The binder covers a surface of a FeoA family protein from Bacillaceae that consists mainly of β-strands, with a loop and part of a helix alongside. A cluster of basic side chains lies there next to hydrophobic and aromatic ones.

Target sequence: MQLYQCKGSTKCIIKKLPKACILQSLGICEGLNISVYSKAPFGGPVLIQAGRRKVALGKEVANNIMVEVV

Starting antibody Fv: VH: QVQLQESGPGLVKPSETLSLTCTVSGGSISILDWTWIRQPPGKGLEWIGYIDGRGRTDYNPSLKSRVTISVDTSKSQFSLKLSSVTAADTAVYYCATDAIIGFIIEPAFGVWGHGTTVTVSS VL: DIQMTQSPSSVSASVGDRVTITCRASQGINDFLAWYQQKPGKAPKLLIYAASSLQSGVPSRFSGSGSGTDFTLTISSLQPEDFATYYCQQYGSYPDTFGQGTKVEIK

Predicted complex (target, then binder):
Amino acid sequence: MQLYQCKGSTKCIIKKLPKACILQSLGICEGLNISVYSKAPFGGPVLIQAGRRKVALGKEVANNIMVEVV
Amino acid sequence: QVQLQESGPGLVKPSETLSLTCTVSGGSISILDWTWIRQPPGKGLEWIGYIDGRGRTDYNPSLKSRVTISVDTSKSQFSLKLSSVTAADTAVYYCATDAIIGFIIEPAFGVWGHGTTVTVSS
Amino acid sequence: DIQMTQSPSSVSASVGDRVTITCRASQGINDFLAWYQQKPGKAPKLLIYAASSLQSGVPSRFSGSGSGTDFTLTISSLQPEDFATYYCQQYGSYPDTFGQGTKVEIK
């Protein structure tokens, strides 16, 4: 499913993601365990936790990240 | 900007419970981790543990049996209780939180309180 | 627990000197390494996060490098305000652990 469609407190594994410098520099890659921490209303960014870092991802980026709920 | 200030008794008797409060001001957000760190006189820094915005905690294994960290969101405070103290617990106690760097919350300690000295003595 | 070993434990230096401090982790921590500066009676101040990223407001003479287990803090040209104790800290695995500190003193 798309990352942006996950509800808060959801744990996921990244299955597919776009190749982007910012994601790569943060170590966000296929097979990474993440959690959705929160999501801003009205198409706002999703805050994910990747390891111990929290990262705000815009809706467009999050729609292109495919995850499997764990 | 987020500011932190520790408060509590400066003197605690052996075997009693040390109790400290960290007051958060200046734009506190529920997505940060709230951490206690201590420094014995003339020595290095020791991580005690943290509480997150969901109330989850993790503690240094060396202290875990004696430590409780809690949060009171209505007062914008989080607290440390350390039971059964000895002279080895004499230290400056700091509260700290994450570094906010644009769209990243980095778990390095970007904001620190001023520190409060706690002495354990008869 | 991941042990953090700093060296040297102290360095005596003059203004303008290049100072290098190393920190070694007992296990791989990727880039989850921070450097702090602490002056007497004050709280630590974050200098470097993610091994090499400079915190806002920190002078560019400070730099960090390394990944995995071996990390370095460099002060390219020591200034009078840089005489302090420096700590590394890993945040790759709980419990977070600090190096024992490196005191930078006036020669």

Residues marked HC or LC belong to the binder's heavy or light chain, and all others to the target, with sequential numbering along each chain. Every structure and effect on binding described here comes from computation, not experiment.

At the start, CDR-H3 runs along a target strand, with HC F103 and HC I105 making backbone hydrogen bonds to A56 and K54. Salt bridges join HC D33 to K54, HC E106 and LC D31 to R53, and LC D96 to R52. HC I31 and HC R54 lie against Y37. This design is the first running best.

The first candidate combines HC E106→Y, LC D31→Y and LC Y91→D, and is predicted to bind far worse. No reliable pose emerges, so the new contacts are unknown. The two new tyrosines replace the carboxylates that pair with R53, and leaving that arginine without a countercharge is a plausible cause.

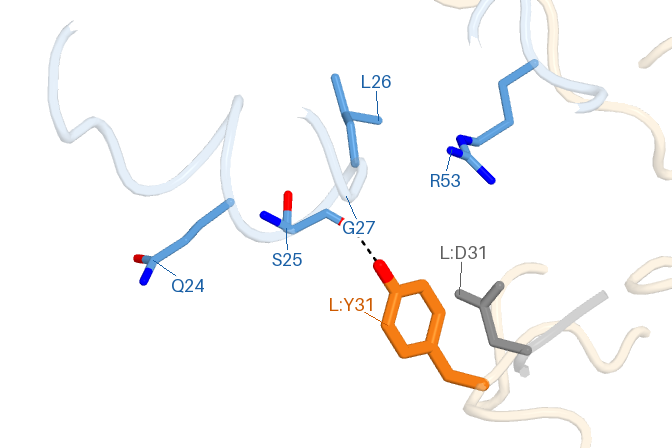
LC D31→Y near target R53 and L26, with the old side chain gray, the new one orange and target residues blue. Here and below, any dashes link polar atoms that lie close in one sampled model; only those that persist from model to model count as bonds in the text.

With HC D98→Y, LC F32→Y and LC Y91→P, predicted binding is about the same. HC Y98 hydrogen-bonds to R52, while LC Y32 keeps the packing on R53 and adds packing and a hydrogen bond at R52, the latter to its backbone. LC P91 preserves its own backbone bond to R52. Around Y37, HC D52 gains a hydrogen bond and HC R54 loses its packing. The added contacts bring no net advantage, and the edits are not kept.

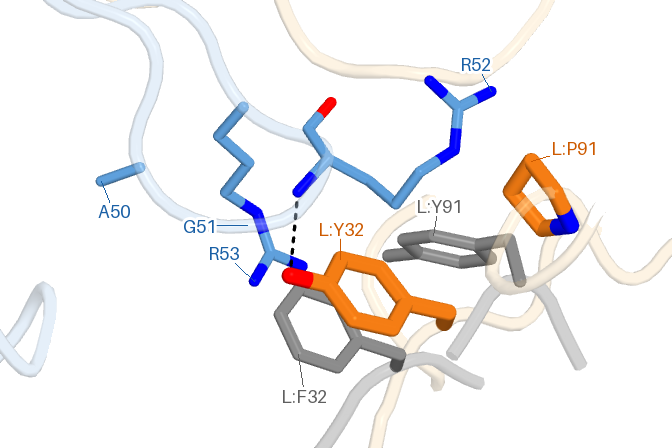
LC F32→Y and LC Y91→P beside target R52 and R53.

HC R54→S, HC D98→Q and HC E106→A give a candidate predicted to bind far worse. Its placement on the target is uncertain. Serine is too short to cover Y37 as arginine does, and alanine cannot form a salt bridge with R53. The loss of HC E106 is shared with the first candidate, which casts suspicion on it.

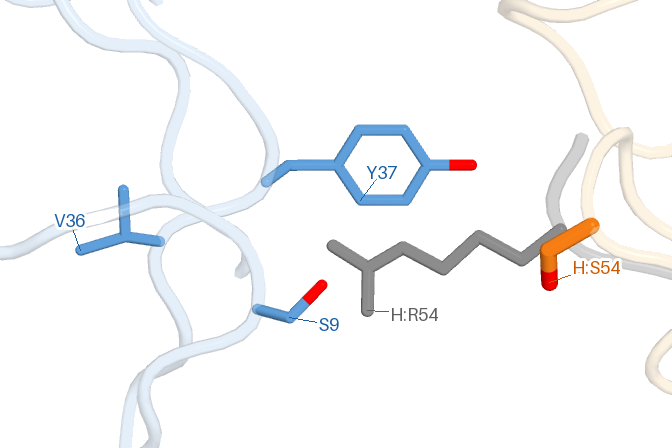
HC R54→S near target V36 and Y37, with the variant laid onto the earlier design's pose.

The next candidate, HC S30→I, HC R54→I and LC Y94→E, is predicted to bind worse. Neither isoleucine settles against Y37, and the hydrogen bond from HC R54 to its backbone disappears. LC E94 only grazes R52, which the tyrosine both packs against and hydrogen-bonds to, so an opposite charge does not guarantee a salt bridge. New contacts from HC R56 to Y37 and LC F32 to R52 do not compensate.

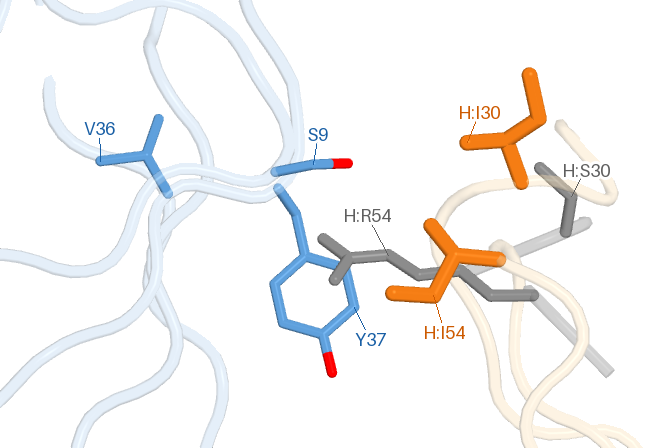
HC R54→I and HC S30→I near target S9, V36 and Y37.

Predicted binding is worse for HC F103→W, HC I105→T and LC G92→K, and the complex cannot be modelled with confidence. Both HC edits fall on residues that pair with the target strand. Tryptophan may crowd the site by I22, L26 and V55, threonine offers K54 less hydrophobic surface, and lysine puts a positive charge near R52. Any of these could contribute.

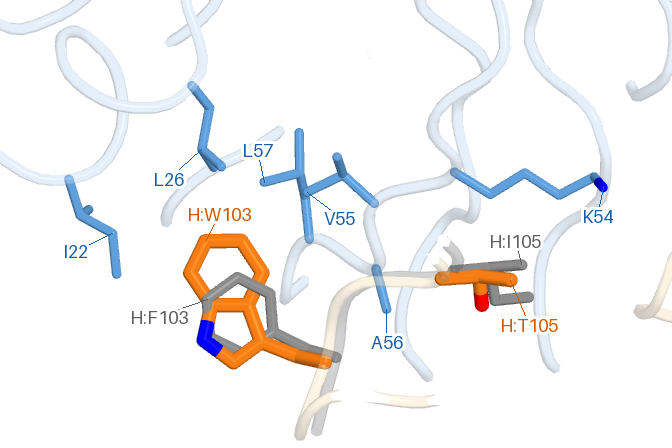
HC F103→W and HC I105→T by target I22, L26 and the strand from K54 to L57.

A candidate carrying HC R54→F, HC R56→E and HC E106→P is predicted to bind far worse, and has no dependable pose. HC R56 has no stable contact to lose, and phenylalanine gives up the arginine's hydrogen bond to Y37. Proline removes the charge facing R53 and restricts the CDR-H3 backbone, making it the likeliest cause.

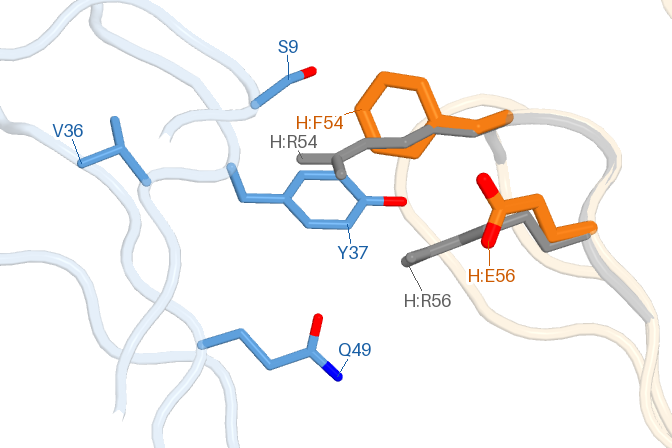
HC R54→F and HC R56→E near target Y37 and Q49, with the variant laid onto the earlier design's pose.

HC R54→I, LC F32→L and LC Y94→F leave predicted binding essentially unchanged. HC I54 only brushes Y37, LC L32 makes slight contact with R52 and R53, and LC F94 still packs against R52 without the hydroxyl's hydrogen bond. The contacts of HC R54 thus appear dispensable. The earlier decline with HC R54→I more likely involves the accompanying edits, perhaps the lost ring at LC 94.

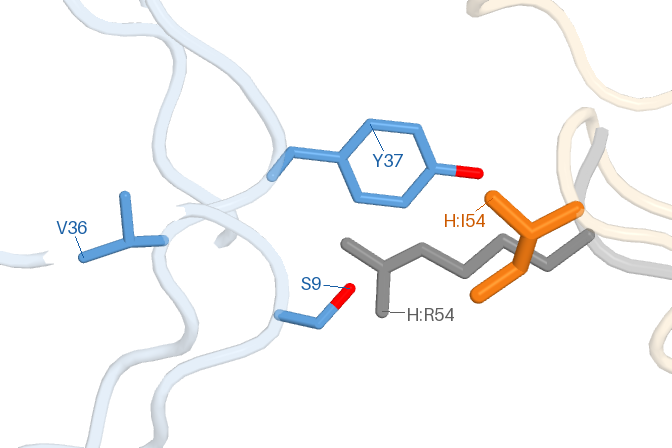
HC R54→I near target S9, V36 and Y37.

The combination HC R54→S, HC I104→L and LC Y91→D is predicted to bind worse. HC S54 loses touch with the target, but HC L104 still rests on L26 and LC D91 keeps the backbone bond to R52. The contacts do not single out a cause. Since the pose survives, neither HC R54→S nor LC Y91→D seems sufficient to explain the earlier loss of a pose.

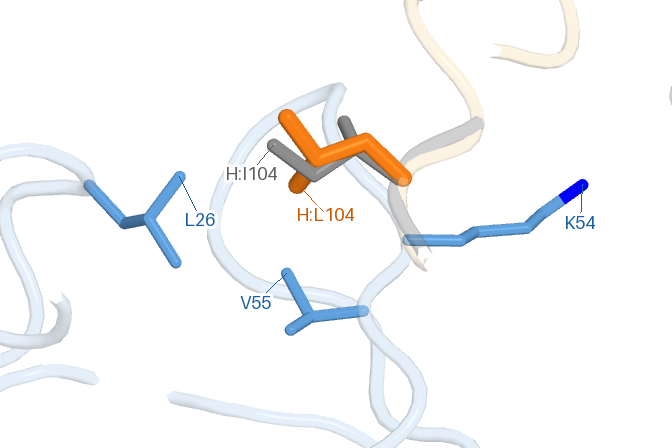
HC I104→L beside target L26, K54 and V55.

For HC I31→Y, HC D52→T and LC S93→R, the prediction is again worse binding. HC Y31 retains the contact with L47 and the backbone bond to K54, but not the isoleucine's packing on Y37. HC T52 loses the aspartate's slight contact with Y37, and LC R93 remains at the fringe of R52. Poorer coverage of Y37 and repulsion between arginines are both possible reasons.

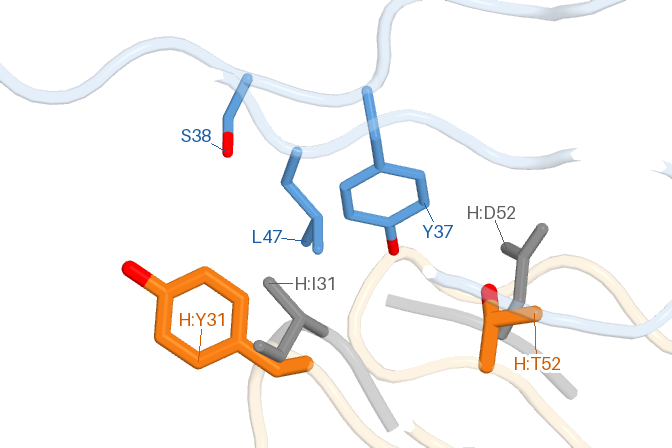
HC I31→Y and HC D52→T near target Y37, S38 and L47.

HC R56→P, LC G92→V and LC Y94→L make little difference to predicted binding. HC 56 stays clear of the target, LC 92 stays peripheral, and HC D52 gains a hydrogen bond to Y37. Like phenylalanine, leucine at LC 94 packs against R52 without hydrogen-bonding to it, suggesting that nonpolar bulk is enough there.

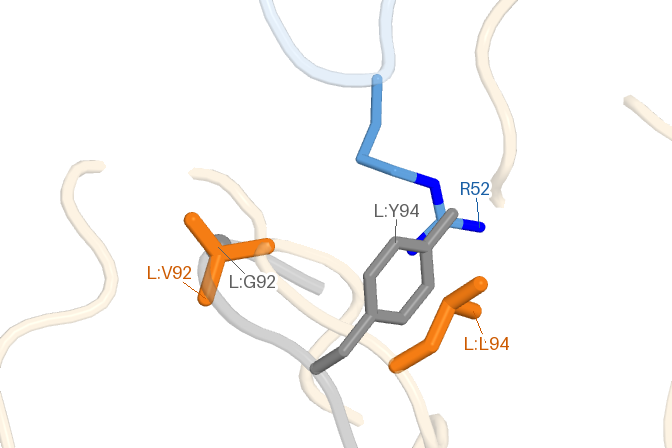
LC Y94→L and LC G92→V beside target R52.

The candidate with HC R54→P, HC F103→I and LC G92→W is predicted to bind about as well as the running best. HC P54 and LC W92 make only glancing contacts. HC I103 gives up the phenylalanine's packing on I22, L26 and A56, but keeps V55 and the backbone bond to A56. That bond may matter more than the large ring.

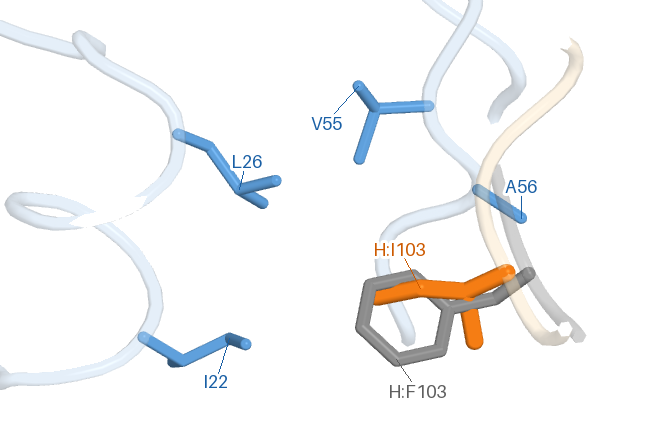
HC F103→I among target I22, L26, V55 and A56.

HC I105→E, HC E106→D and HC P107→E are together predicted to bind far worse. Although they add negative charge opposite a basic patch, no convincing pose results. The glutamates replace nonpolar residues that lie against K54, R52 and R53, and the shorter aspartate may not reach R53. Shape and reach seem to count as well as charge.

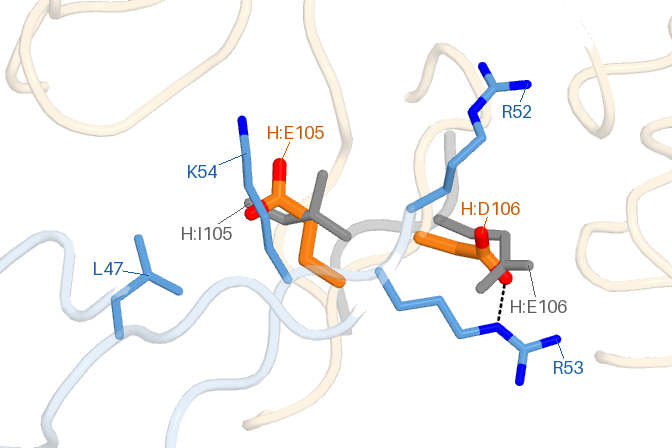
HC I105→E and HC E106→D near target L47, R52, R53 and K54.

Far worse binding is also predicted for HC I104→G, HC I105→S and HC E106→V, with the docking left unresolved. These edits strip away the side chains that meet L26, K54 and R53, and glycine may loosen the loop. The running best is still the starting design.

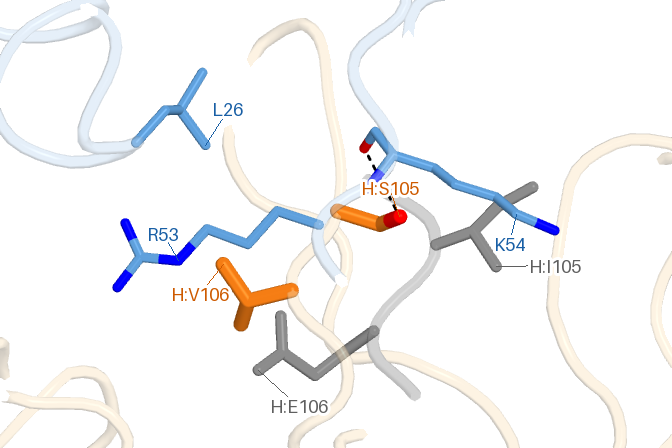
HC I105→S and HC E106→V near target L26, R53 and K54.

With HC F103→P, LC F32→D and LC G92→Y, the candidate is predicted to bind better. HC P103 no longer contacts I22, L26 or V55, yet keeps both the packing and the backbone bond at A56, and its ring may stiffen the loop. LC D32 replaces aromatic packing on R53 with a salt bridge. LC Y92 is marginal to R52, and LC Y94 loses its hydrogen bond there. The new charge pair and a firmer loop are plausible explanations, though neither is isolated. All three edits pass into the new running best.

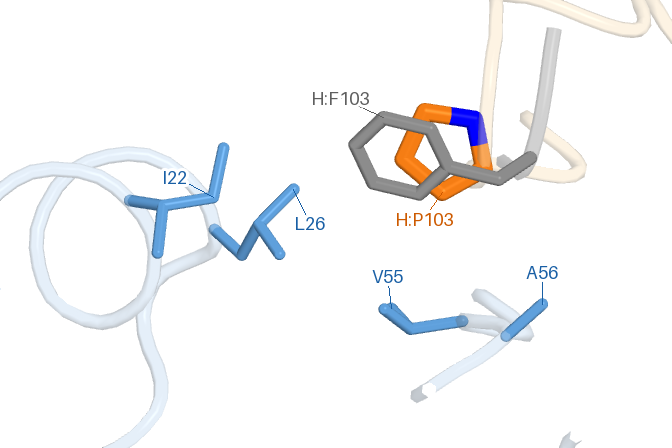
HC F103→P among target I22, L26, V55 and A56.

Added to that design, HC R56→K, HC D98→N and HC F109→L are predicted to bind better still. HC 56 and HC 98 lose faint contacts with Y37 and K54, respectively, and none of the new residues touches the target consistently. The contacts do not explain the gain, which may be indirect. These edits are also kept.

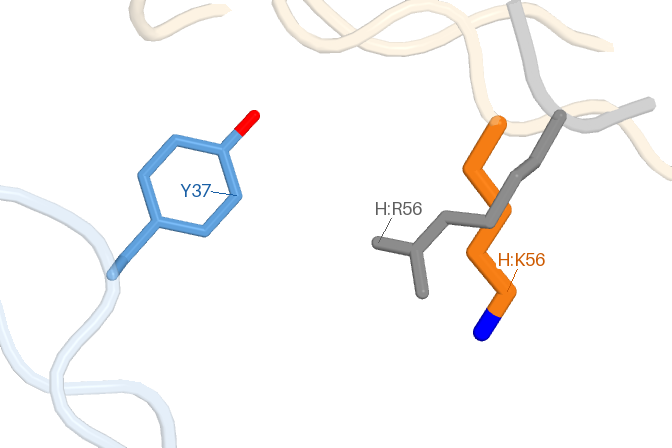
HC R56→K near target Y37.

The best design overall therefore carries HC R56→K, D98→N, F103→P and F109→L, with LC F32→D and G92→Y. It is predicted to bind far better than the start, and its modelled interface is moderately confident.

Final sequence: VH: QVQLQESGPGLVKPSETLSLTCTVSGGSISILDWTWIRQPPGKGLEWIGYIDGRGKTDYNPSLKSRVTISVDTSKSQFSLKLSSVTAADTAVYYCATNAIIGPIIEPALGVWGHGTTVTVSS VL: DIQMTQSPSSVSASVGDRVTITCRASQGINDDLAWYQQKPGKAPKLLIYAASSLQSGVPSRFSGSGSGTDFTLTISSLQPEDFATYYCQQYYSYPDTFGQGTKVEIK

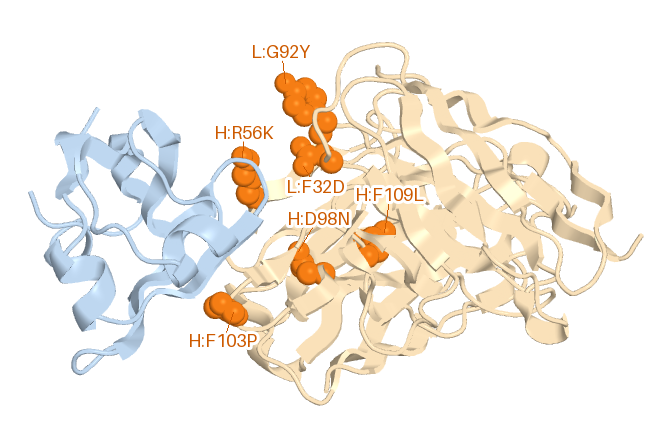
The final complex, with the target pale blue, the binder pale orange and side chains that differ from the start as orange spheres.

Against this target, the predictions favor backbone pairing with K54 and A56, flanked by well-placed carboxylates: HC D33 for K54, HC E106 and LC D32 for R53, and LC D96 for R52. They also favor nonpolar side chains at HC I31, I104, I105 and P107, covering L47, L26 and the stems of the basic residues. HC 103 needs no aromatic ring and accommodates proline, LC 94 suits an aromatic residue or leucine, and HC 54 and LC 92 tolerate several replacements.

Although edits always come in groups, every candidate that replaces HC E106 is predicted to bind far worse, and every one with a polar residue at HC 105 loses its pose. The predictions argue against those changes, against new positive charge near R52, and against trading close packing for acidic residues that may find no partner.